A site built from β-strands and their flanking loops, with aromatic and aliphatic side chains scattered among amides and carboxylates, requires a binder to cover nonpolar surface without stranding the polar groups beside it. A DUF6984 family protein from Sphingobacterium daejeonense posed this problem to a 118-residue nanobody. All structures and effects on binding came from computation, and none from experiment.

Target sequence: MENRNLNIQEVLFVESLLKDTVEWKKYILQLRTAKIIDLNVKYCLRFLLQEYNYNDIETFGSNMLQKQVIDLDSVPVLISLDLDRNGNLYELDVWKSDFSDISINIFDTKVVVVNRH

Starting nanobody: QVQLQESGGGLVQAGGSLRLSCAASGTSVSLAFAGWYRQAPGKEREFVATIASEEGISYADSVKGRFTISRDNAKNTVYLQMNSLKPEDTAVYYCAVKLFGEPGIPYWGQGTQVTVSS

Structure prediction before any mutation:
């Protein structure tokens, strides 16, 4: 798997999710120095933090937050931002509630991301 | 390894109620996004209701106010209470579970038939 840098839209989107978290300063620093491990899943961002290398990639620990946006067909698109077992940024995962293709561009939209009920 | 077993389907008259259950094994529903989906003959599968580990709940517009999704973590089971049933609710109902930390395809149950007669 080849690593890549986050683009500006990805950074801004993830920072918008982090702004109200308790440890937001920690996570923003991790985000701004991280690379992405490409899992070949649309909108999924698996973070490789600066202090890790390929062989040190941690595993899923916990779900930190969940948000949603409504796609053009009125079906919710779910957004999960997860931490690894050390409490560090792990993965952004995005999927549509019916598991069909997502029509909106999650990273380009100005749709207000809201908490799930 | 992850297995989902739906139950509680059947035949019911319009206006009636049913409660569907989705018993999970090989994972914990408290660590997952879970949902109910339905597919009528000749139609695409559609979202009905979802519940996440942080108590996020969403419903399709067609079932709001009539259906209630819930979760019992001790029994590792997700429920769908269906009230005020209509003939258009007739479908095979599927449970699905997507685990946090596993991007990609969810796990699906085999489905349970719900038939609402007039």
């Amino acid at each position: 798997m080849e690593n890549r840098n986050l683009n500006i839209q990805e950074v801004l989107f993830v920072e918008s999710l982090l702004k109200d978290t308790v440890e937001w300063k920690k996570y923003i620093l991790q985000l701004r120095t991280a690379k992405i491990i490409d899992l070949n899943v649309k909108y999924c961002l698996r973070f490789l933090l600066q202090e890790y290398n390929y062989n040190d990639i941690e595993t899923f620990g916990s779900n930190m937050l969940q948000k949603q946006v409504i796609d053009l067909d009125s079906v919710p698109v779910l957004i999960s931002l997860d931490l690894d077992r050390n409490g560090n940024l792990y993965e952004l995962d995005v999927w549509k509630s019916d598991f069909s293709d997502i029509s909106i561009n999650i990273f380009d939209t100005k749709v207000v991301v809201v908490n799930r009920h | 390894q992850v297995q989902l077993q739906e139950s509680g389907g059947g035949l019911v008259q319009a206006g009636g109620s049913l409660r569907l259950s989705c018993a999970a094994s090989g994972t914990s529903v408290s660590l997952a996004f879970a949902g109910w989906y339905r597919q009528a003959p000749g139609k695409e599968r559609e979202f009905v209701a979802t519940i996440a580990s942080e108590e996020g709940i969403s419903y399709a517009d067609s079932v709001k106010g009539r259906f209630t999704i819930s979760r019992d973590n001790a029994k590792n089971t997700v429920y769908l209470q269906m009230n005020s049933l209509k003939p258009e609710d007739t479908a095979v109902y599927y449970c699905a579970v997507k685990l946090f930390g596993e991007p990609g395809i969810p796990y699906w149950g085999q489905g349970t038939q719900v038939t609402v007669s007039s």

Residues were numbered sequentially along each chain, without an antibody numbering scheme. In the starting model, binder Phe33 in CDR1 lay against target Leu78, Trp95 and Phe99, and binder Lys98 in CDR3 formed a salt bridge with target Asp93. Each candidate was made by editing the baseline, the best nanobody up to that point.

Versus the starting baseline, p.Phe100Leu was predicted to bind about equally well. The CDR3 phenylalanine had touched target Phe60, Asn63, Gln66 and Ser80, whereas the smaller leucine reached only Phe60. The contacts did not explain why this loss was tolerated, and the edit was not kept.

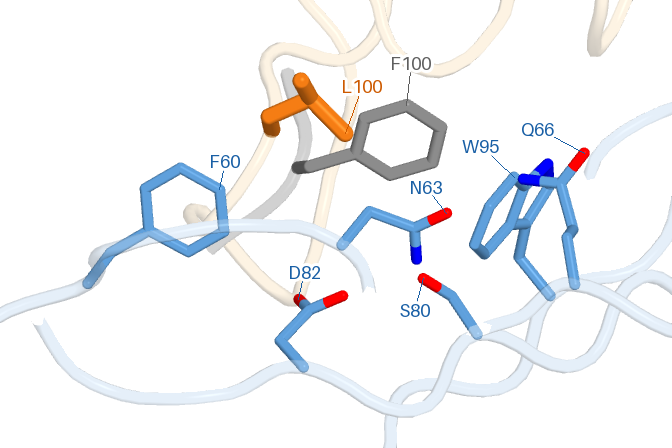
The p.Phe100Leu edit, with the old side chain gray, the new one orange, and target residues including Phe60, Asn63 and Gln66 blue. Only one of the repeated predictions is pictured each time, with dashes for its possible hydrogen bonds; some don't hold up in repeat predictions, and the text doesn't count them.

Taken as a whole, p.Thr50Asn/p.Ala52Leu/p.Gly56Glu/p.Phe100Leu was expected to bind far less tightly than the baseline and was dropped. In CDR2, Asn50 gained a hydrogen bond to the backbone of target Ser97 and Leu52 met target Leu78, while Glu56 found no steady partner. Leu100 again retained only target Phe60, and framework residues Tyr37 and Phe47 lost packing against target Ser97. No single edit could be blamed.

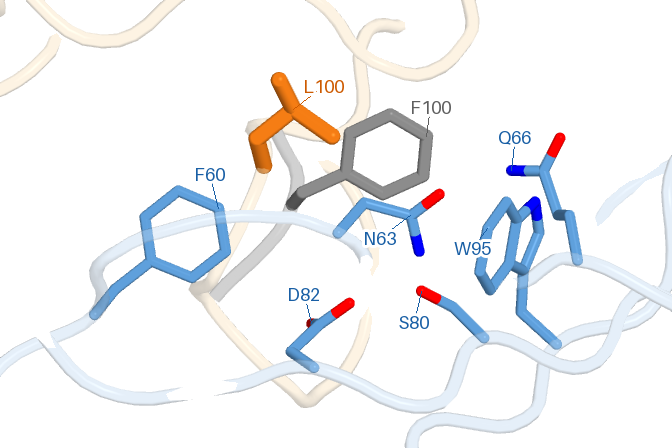
The p.Phe100Leu edit beside target Phe60, Asn63, Gln66 and Ser80.

The binder with p.Phe33Leu/p.Glu54Gln/p.Ile57Trp/p.Ser58Ala was computed to bind far less avidly than the baseline and was discarded. It could not be placed reliably on the target. The edits removed both the ring that had covered target Leu78, Trp95 and Phe99 and the hydroxyl that had bonded to target Gln68, and either loss might have mattered.

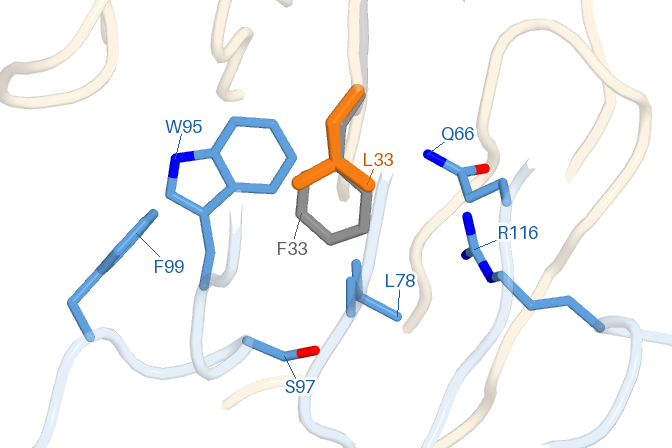
The p.Phe33Leu edit with target Leu78, Trp95 and Phe99.

Compared with the baseline, p.Gly56Arg was predicted to bind better. The CDR2 glycine had made no lasting contact, whereas arginine rested against target Gln66. Its long side chain probably extended the interface enough to offset the framework's lost packing on target Ser97. This candidate became the baseline.

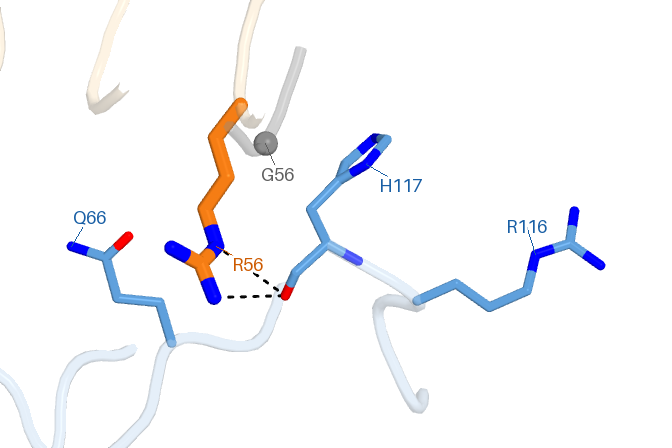
The p.Gly56Arg edit with target Gln66, Arg116 and His117.

The p.Phe100Arg/p.Gly101Gln variant was expected to bind far less tightly than the baseline and was set aside. Binder Phe100 had lain against target Phe60, Asn63 and Trp95, with Gly101 only grazing the surface. No dependable pose emerged after editing. A charge in place of the ring, or a side chain where glycine had left room, may have disrupted the fit of CDR3.

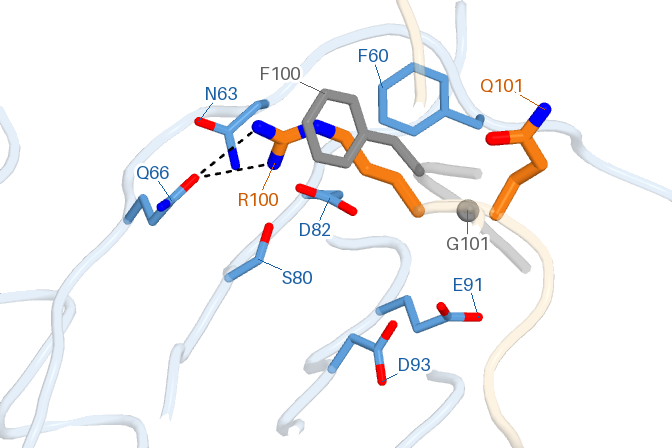
The p.Phe100Arg/p.Gly101Gln edits with target Phe60, Asn63, Asp82 and Glu91.

With p.Phe33Tyr/p.Arg56Leu/p.Phe100Tyr/p.Gly104Asp, the nanobody was modelled as binding far less avidly, so the baseline stood. Tyr100 hydrogen-bonded to target Gln66, Leu56 spread along target Gln66 to Gln68, and Asp104 set a carboxylate against nonpolar target Val41. Meanwhile, target Phe99 lost contact with binder positions 33 and 98. The new hydrogen bonds apparently could not compensate, although the individual effects were not separable.

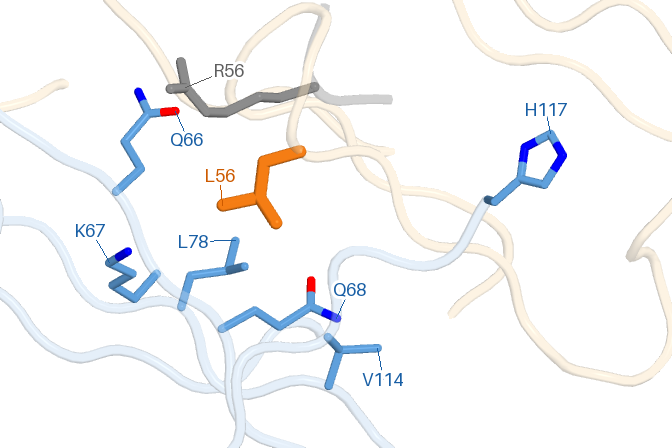
The p.Arg56Leu edit with target Gln66, Lys67 and Gln68.

Against the baseline, p.Arg56Leu/p.Gly101Tyr/p.Gly104Ser/p.Pro106Ser was predicted to bind far worse and was rejected. Binder Arg56 and Pro106 had touched target Gln66 and Phe99, respectively, but the new arrangement was too uncertain to interpret. Glycine and proline strongly influence backbone geometry, so replacing them together may have reshaped CDR3.

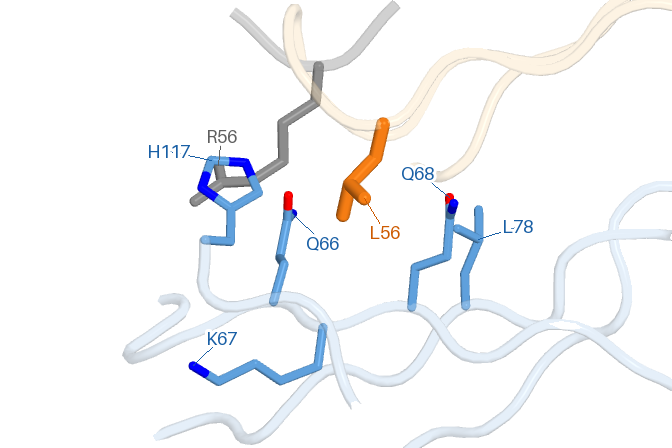
The p.Arg56Leu edit alongside target Gln66, Gln68 and Leu78.

Taken alone, p.Phe100Val was expected to bind far less tightly than the baseline and was not retained. Valine kept target Phe60 but lost Asn63 and Trp95, and binder Pro103 slipped away from target Val41. The short, β-branched side chain seemed unable to span the surface that the ring had covered.

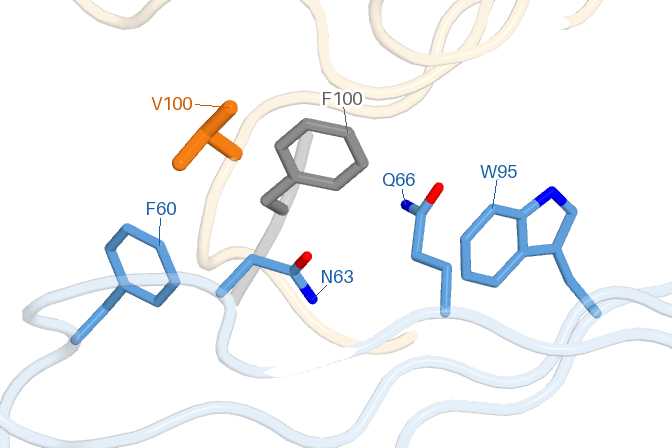
The p.Phe100Val edit with target Phe60, Asn63, Gln66 and Trp95.

The binder with p.Phe33Tyr was computed to bind far less avidly than the baseline and was also dropped. Phenylalanine had nestled among target Leu78, Trp95, Ser97 and Phe99, while the tyrosine variant had no trustworthy placement. Only a hydroxyl had been added, which suggested that this largely nonpolar patch lacked either room or a hydrogen-bonding partner for it.

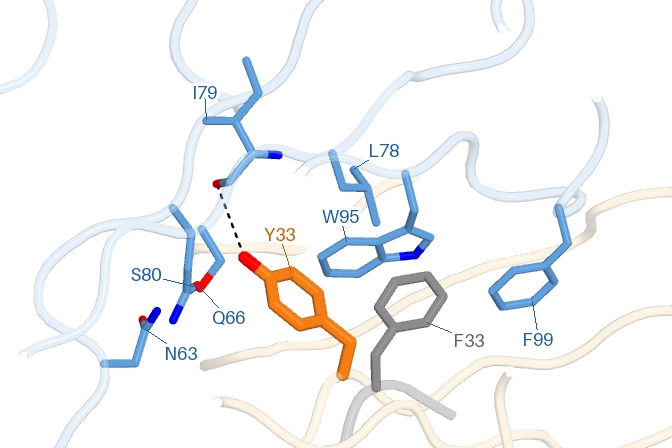
The p.Phe33Tyr edit with target Leu78, Ser80, Trp95 and Phe99.

Versus the baseline, p.Ala34Thr/p.Glu54Asp was predicted to bind better, and both edits were carried forward. Asp54 touched target Gln66, which the longer glutamate had not steadily done, and neighbouring binder Ser53 gained a hydrogen bond to the same residue. Position 34 stayed clear of the target. A closer CDR2 fit was a plausible cause, though an indirect effect of Thr34 remained possible.

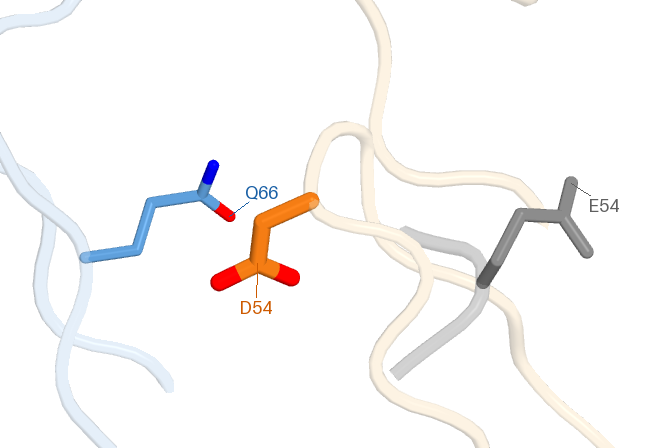
The p.Glu54Asp edit beside target Gln66, with the old binder overlaid on the new pose.

On its own, p.Pro106Phe was expected to bind about as tightly as the baseline, which stayed unchanged. The aromatic ring preserved the CDR3 proline's contact with target Phe99 and also reached Trp95. The extra packing brought no evident benefit, for reasons the contacts did not reveal.

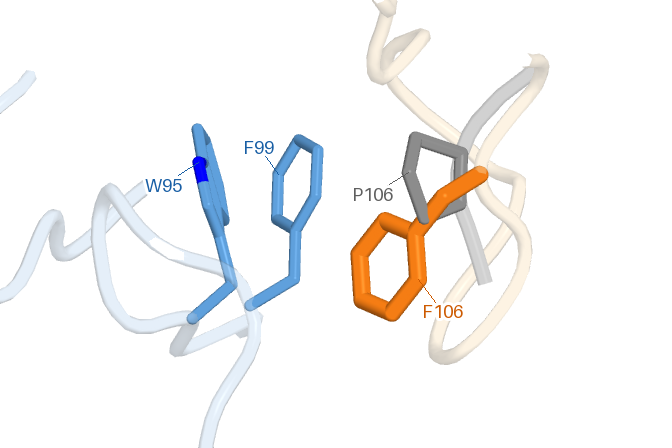
The p.Pro106Phe edit with target Trp95 and Phe99.

The nanobody carrying p.Ala32Leu/p.Ala52Leu/p.Ser58Asn/p.Pro106Ala was modelled as binding more avidly than the baseline and replaced it. Where the alanines had made little or no contact, Leu32 met target Ser80 and Trp95, and Leu52 met target Gln66, Leu78 and Trp95. Asn58 turned glancing contacts into a hydrogen bond with target Gln68 and packing against Pro76, while Ala106 kept target Phe99. Binder Asp54 and Arg56 also gained hydrogen bonds with target Gln66. Fuller nonpolar burial and better polar pairing probably helped, but no edit was tested alone.

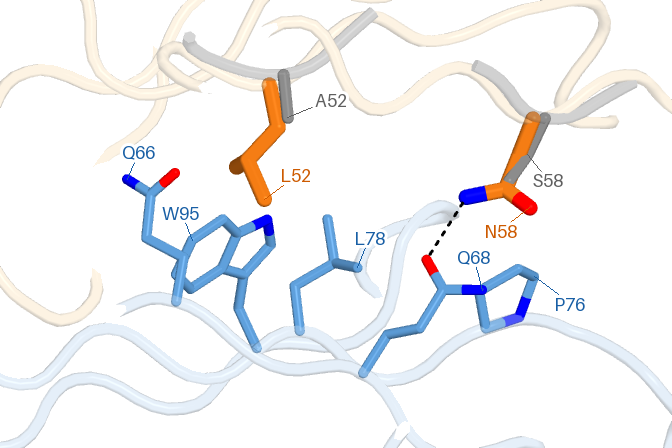
The p.Ala52Leu/p.Ser58Asn edits with target Gln66, Gln68, Pro76, Leu78 and Trp95.

Relative to this baseline, p.Leu32Phe/p.Asn58Tyr/p.Phe100Asn/p.Gly101Arg was predicted to bind far worse and was discarded. No reliable complex was obtained. The edits added bulk beside target Trp95, removed the amide bonded to target Gln68 and put polar side chains near target Phe60, any of which could have contributed.

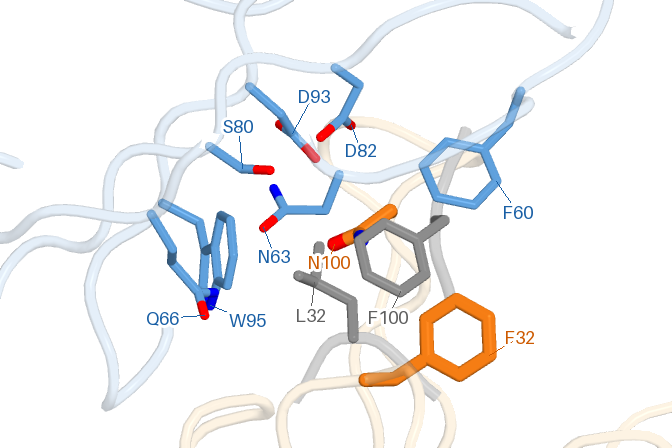
The p.Leu32Phe/p.Phe100Asn edits with target Phe60, Asn63, Ser80 and Trp95.

By itself, p.Arg56Lys was expected to bind about as tightly as the baseline. Lysine maintained the hydrogen bond to the backbone of target Gln66 and exchanged packing on Gln68 for Asn115. Either long, cationic side chain appeared to serve, and arginine was retained.

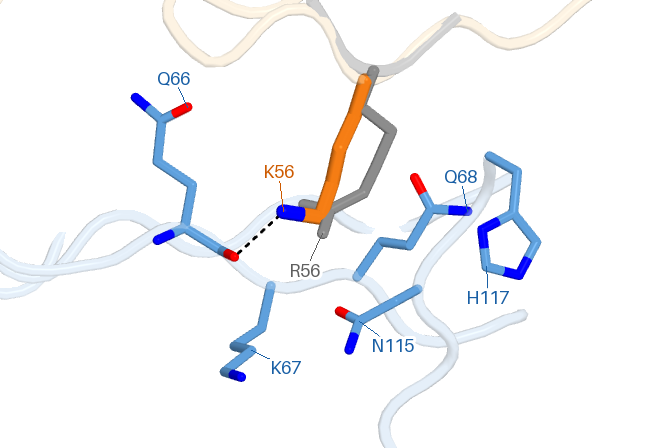
The p.Arg56Lys edit with target Gln66, Gln68 and Asn115.

The binder with p.Phe100Leu, made this time from the current baseline, was computed to bind less avidly and was not kept. Leucine held target Phe60 and Asn63 but lost Asp82. The same edit had been roughly neutral in the starting nanobody, so the value of the ring seemed to depend on the surrounding interface.

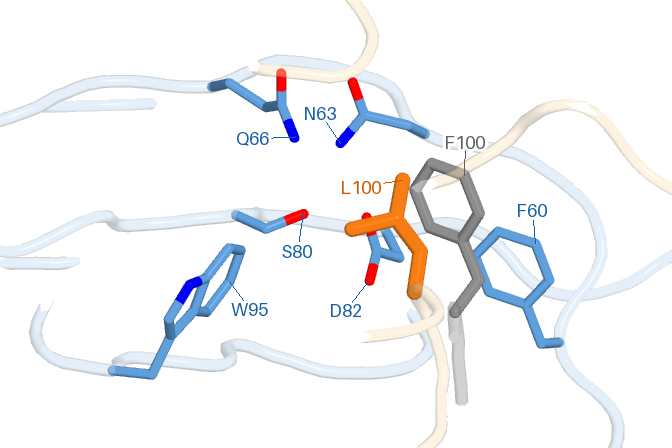
The p.Phe100Leu edit with target Phe60, Asn63 and Asp82.

Versus the baseline, p.Phe33Trp/p.Lys98Arg/p.Phe100Leu/p.Pro103Ala was predicted to bind far worse and was rejected. Trp33 reached target Gln66, Ile79 and Ser80 but left Ser97 and Phe99. Arg98 preserved the salt bridge to target Asp93 yet also lost Phe99. Leu100 kept only target Phe60, and Ala103 gave up target Leu39 and Val41. The penalty may have reflected several of these losses together.

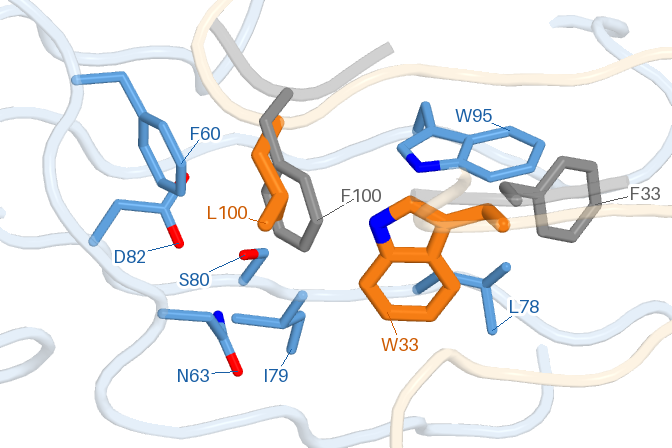
The p.Phe33Trp/p.Phe100Leu edits with target Phe60, Leu78, Ser80 and Trp95.

Taken alone, p.Gly104Tyr was expected to bind far less tightly than the baseline and was dropped. Glycine had only brushed target Val41 and Asp93, whereas tyrosine lay against Leu39 and Val41. Those gains did not account for the result, and CDR3 may have needed the backbone freedom of glycine here.

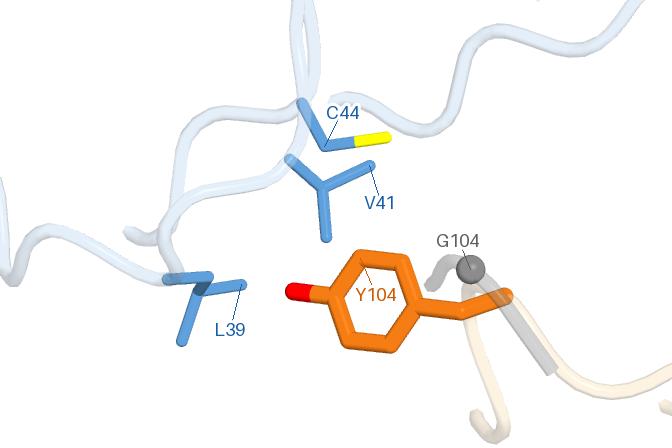
The p.Gly104Tyr edit with target Leu39, Val41 and Cys44.

With p.Phe100Met, the binder was modelled as binding less avidly than the baseline, which was retained. Like leucine, methionine touched target Phe60 and Asn63 but missed Asp82. A flexible nonpolar chain appeared to be only a partial substitute for the flat ring.

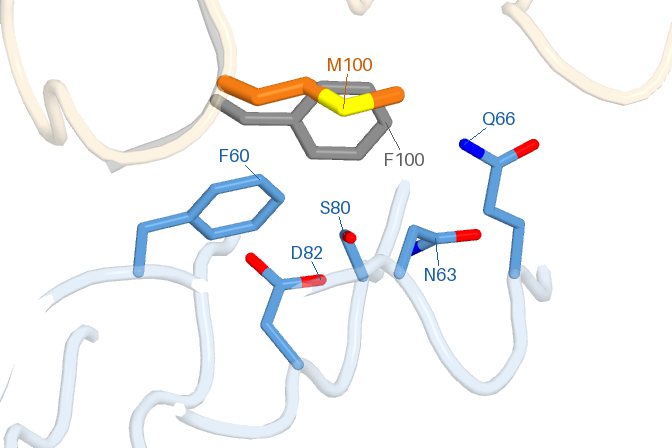
The p.Phe100Met edit with target Phe60, Asn63 and Asp82.

The best design overall carried p.Ala32Leu/p.Ala34Thr/p.Ala52Leu/p.Glu54Asp/p.Gly56Arg/p.Ser58Asn/p.Pro106Ala. It was predicted to bind far better than the starting nanobody, and its interface was modelled with confidence.

Final nanobody: QVQLQESGGGLVQAGGSLRLSCAASGTSVSLLFTGWYRQAPGKEREFVATILSDERINYADSVKGRFTISRDNAKNTVYLQMNSLKPEDTAVYYCAVKLFGEPGIAYWGQGTQVTVSS

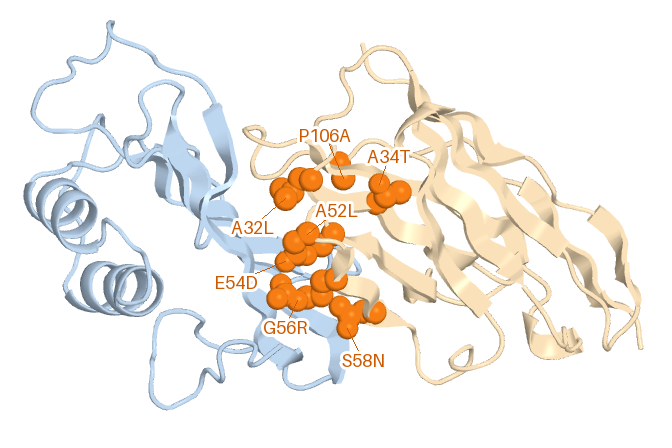
The whole final complex, with the target pale blue, the binder pale orange and side chains that differ from the start as orange spheres.

The predictions favored a nonpolar cover over target Leu78 and Trp95, supplied by binder Phe33 with leucines at 32 and 52. In CDR3 they favored Lys98 paired with target Asp93, phenylalanine at 100 against target Phe60, and Pro103 beside target Leu39, Val41 and Cys44. Framework Tyr37, Phe47 and Trp108, which were never edited, met the target loop from Ser97 to Phe99. Along target Gln66 and Gln68, the preferred binder offered hydrogen-bonding partners in Ser53, the backbone of Asp54, Asn58, and arginine or lysine at 56. Binder position 106 was more permissive, with proline, phenylalanine and alanine all reaching target Phe99.

The predictions disfavored a hydroxyl on the ring of binder Phe33, tyrosine in place of Gly104, and valine at 100, where leucine and methionine also fell short in the refined interface. Combinations that replaced binder Gly101 or withdrew packing from target Phe99 fared poorly as well. Added contact did not by itself improve predicted binding, and the candidates that advanced all built outward from the existing aromatic contacts while leaving the CDR3 glycines in place.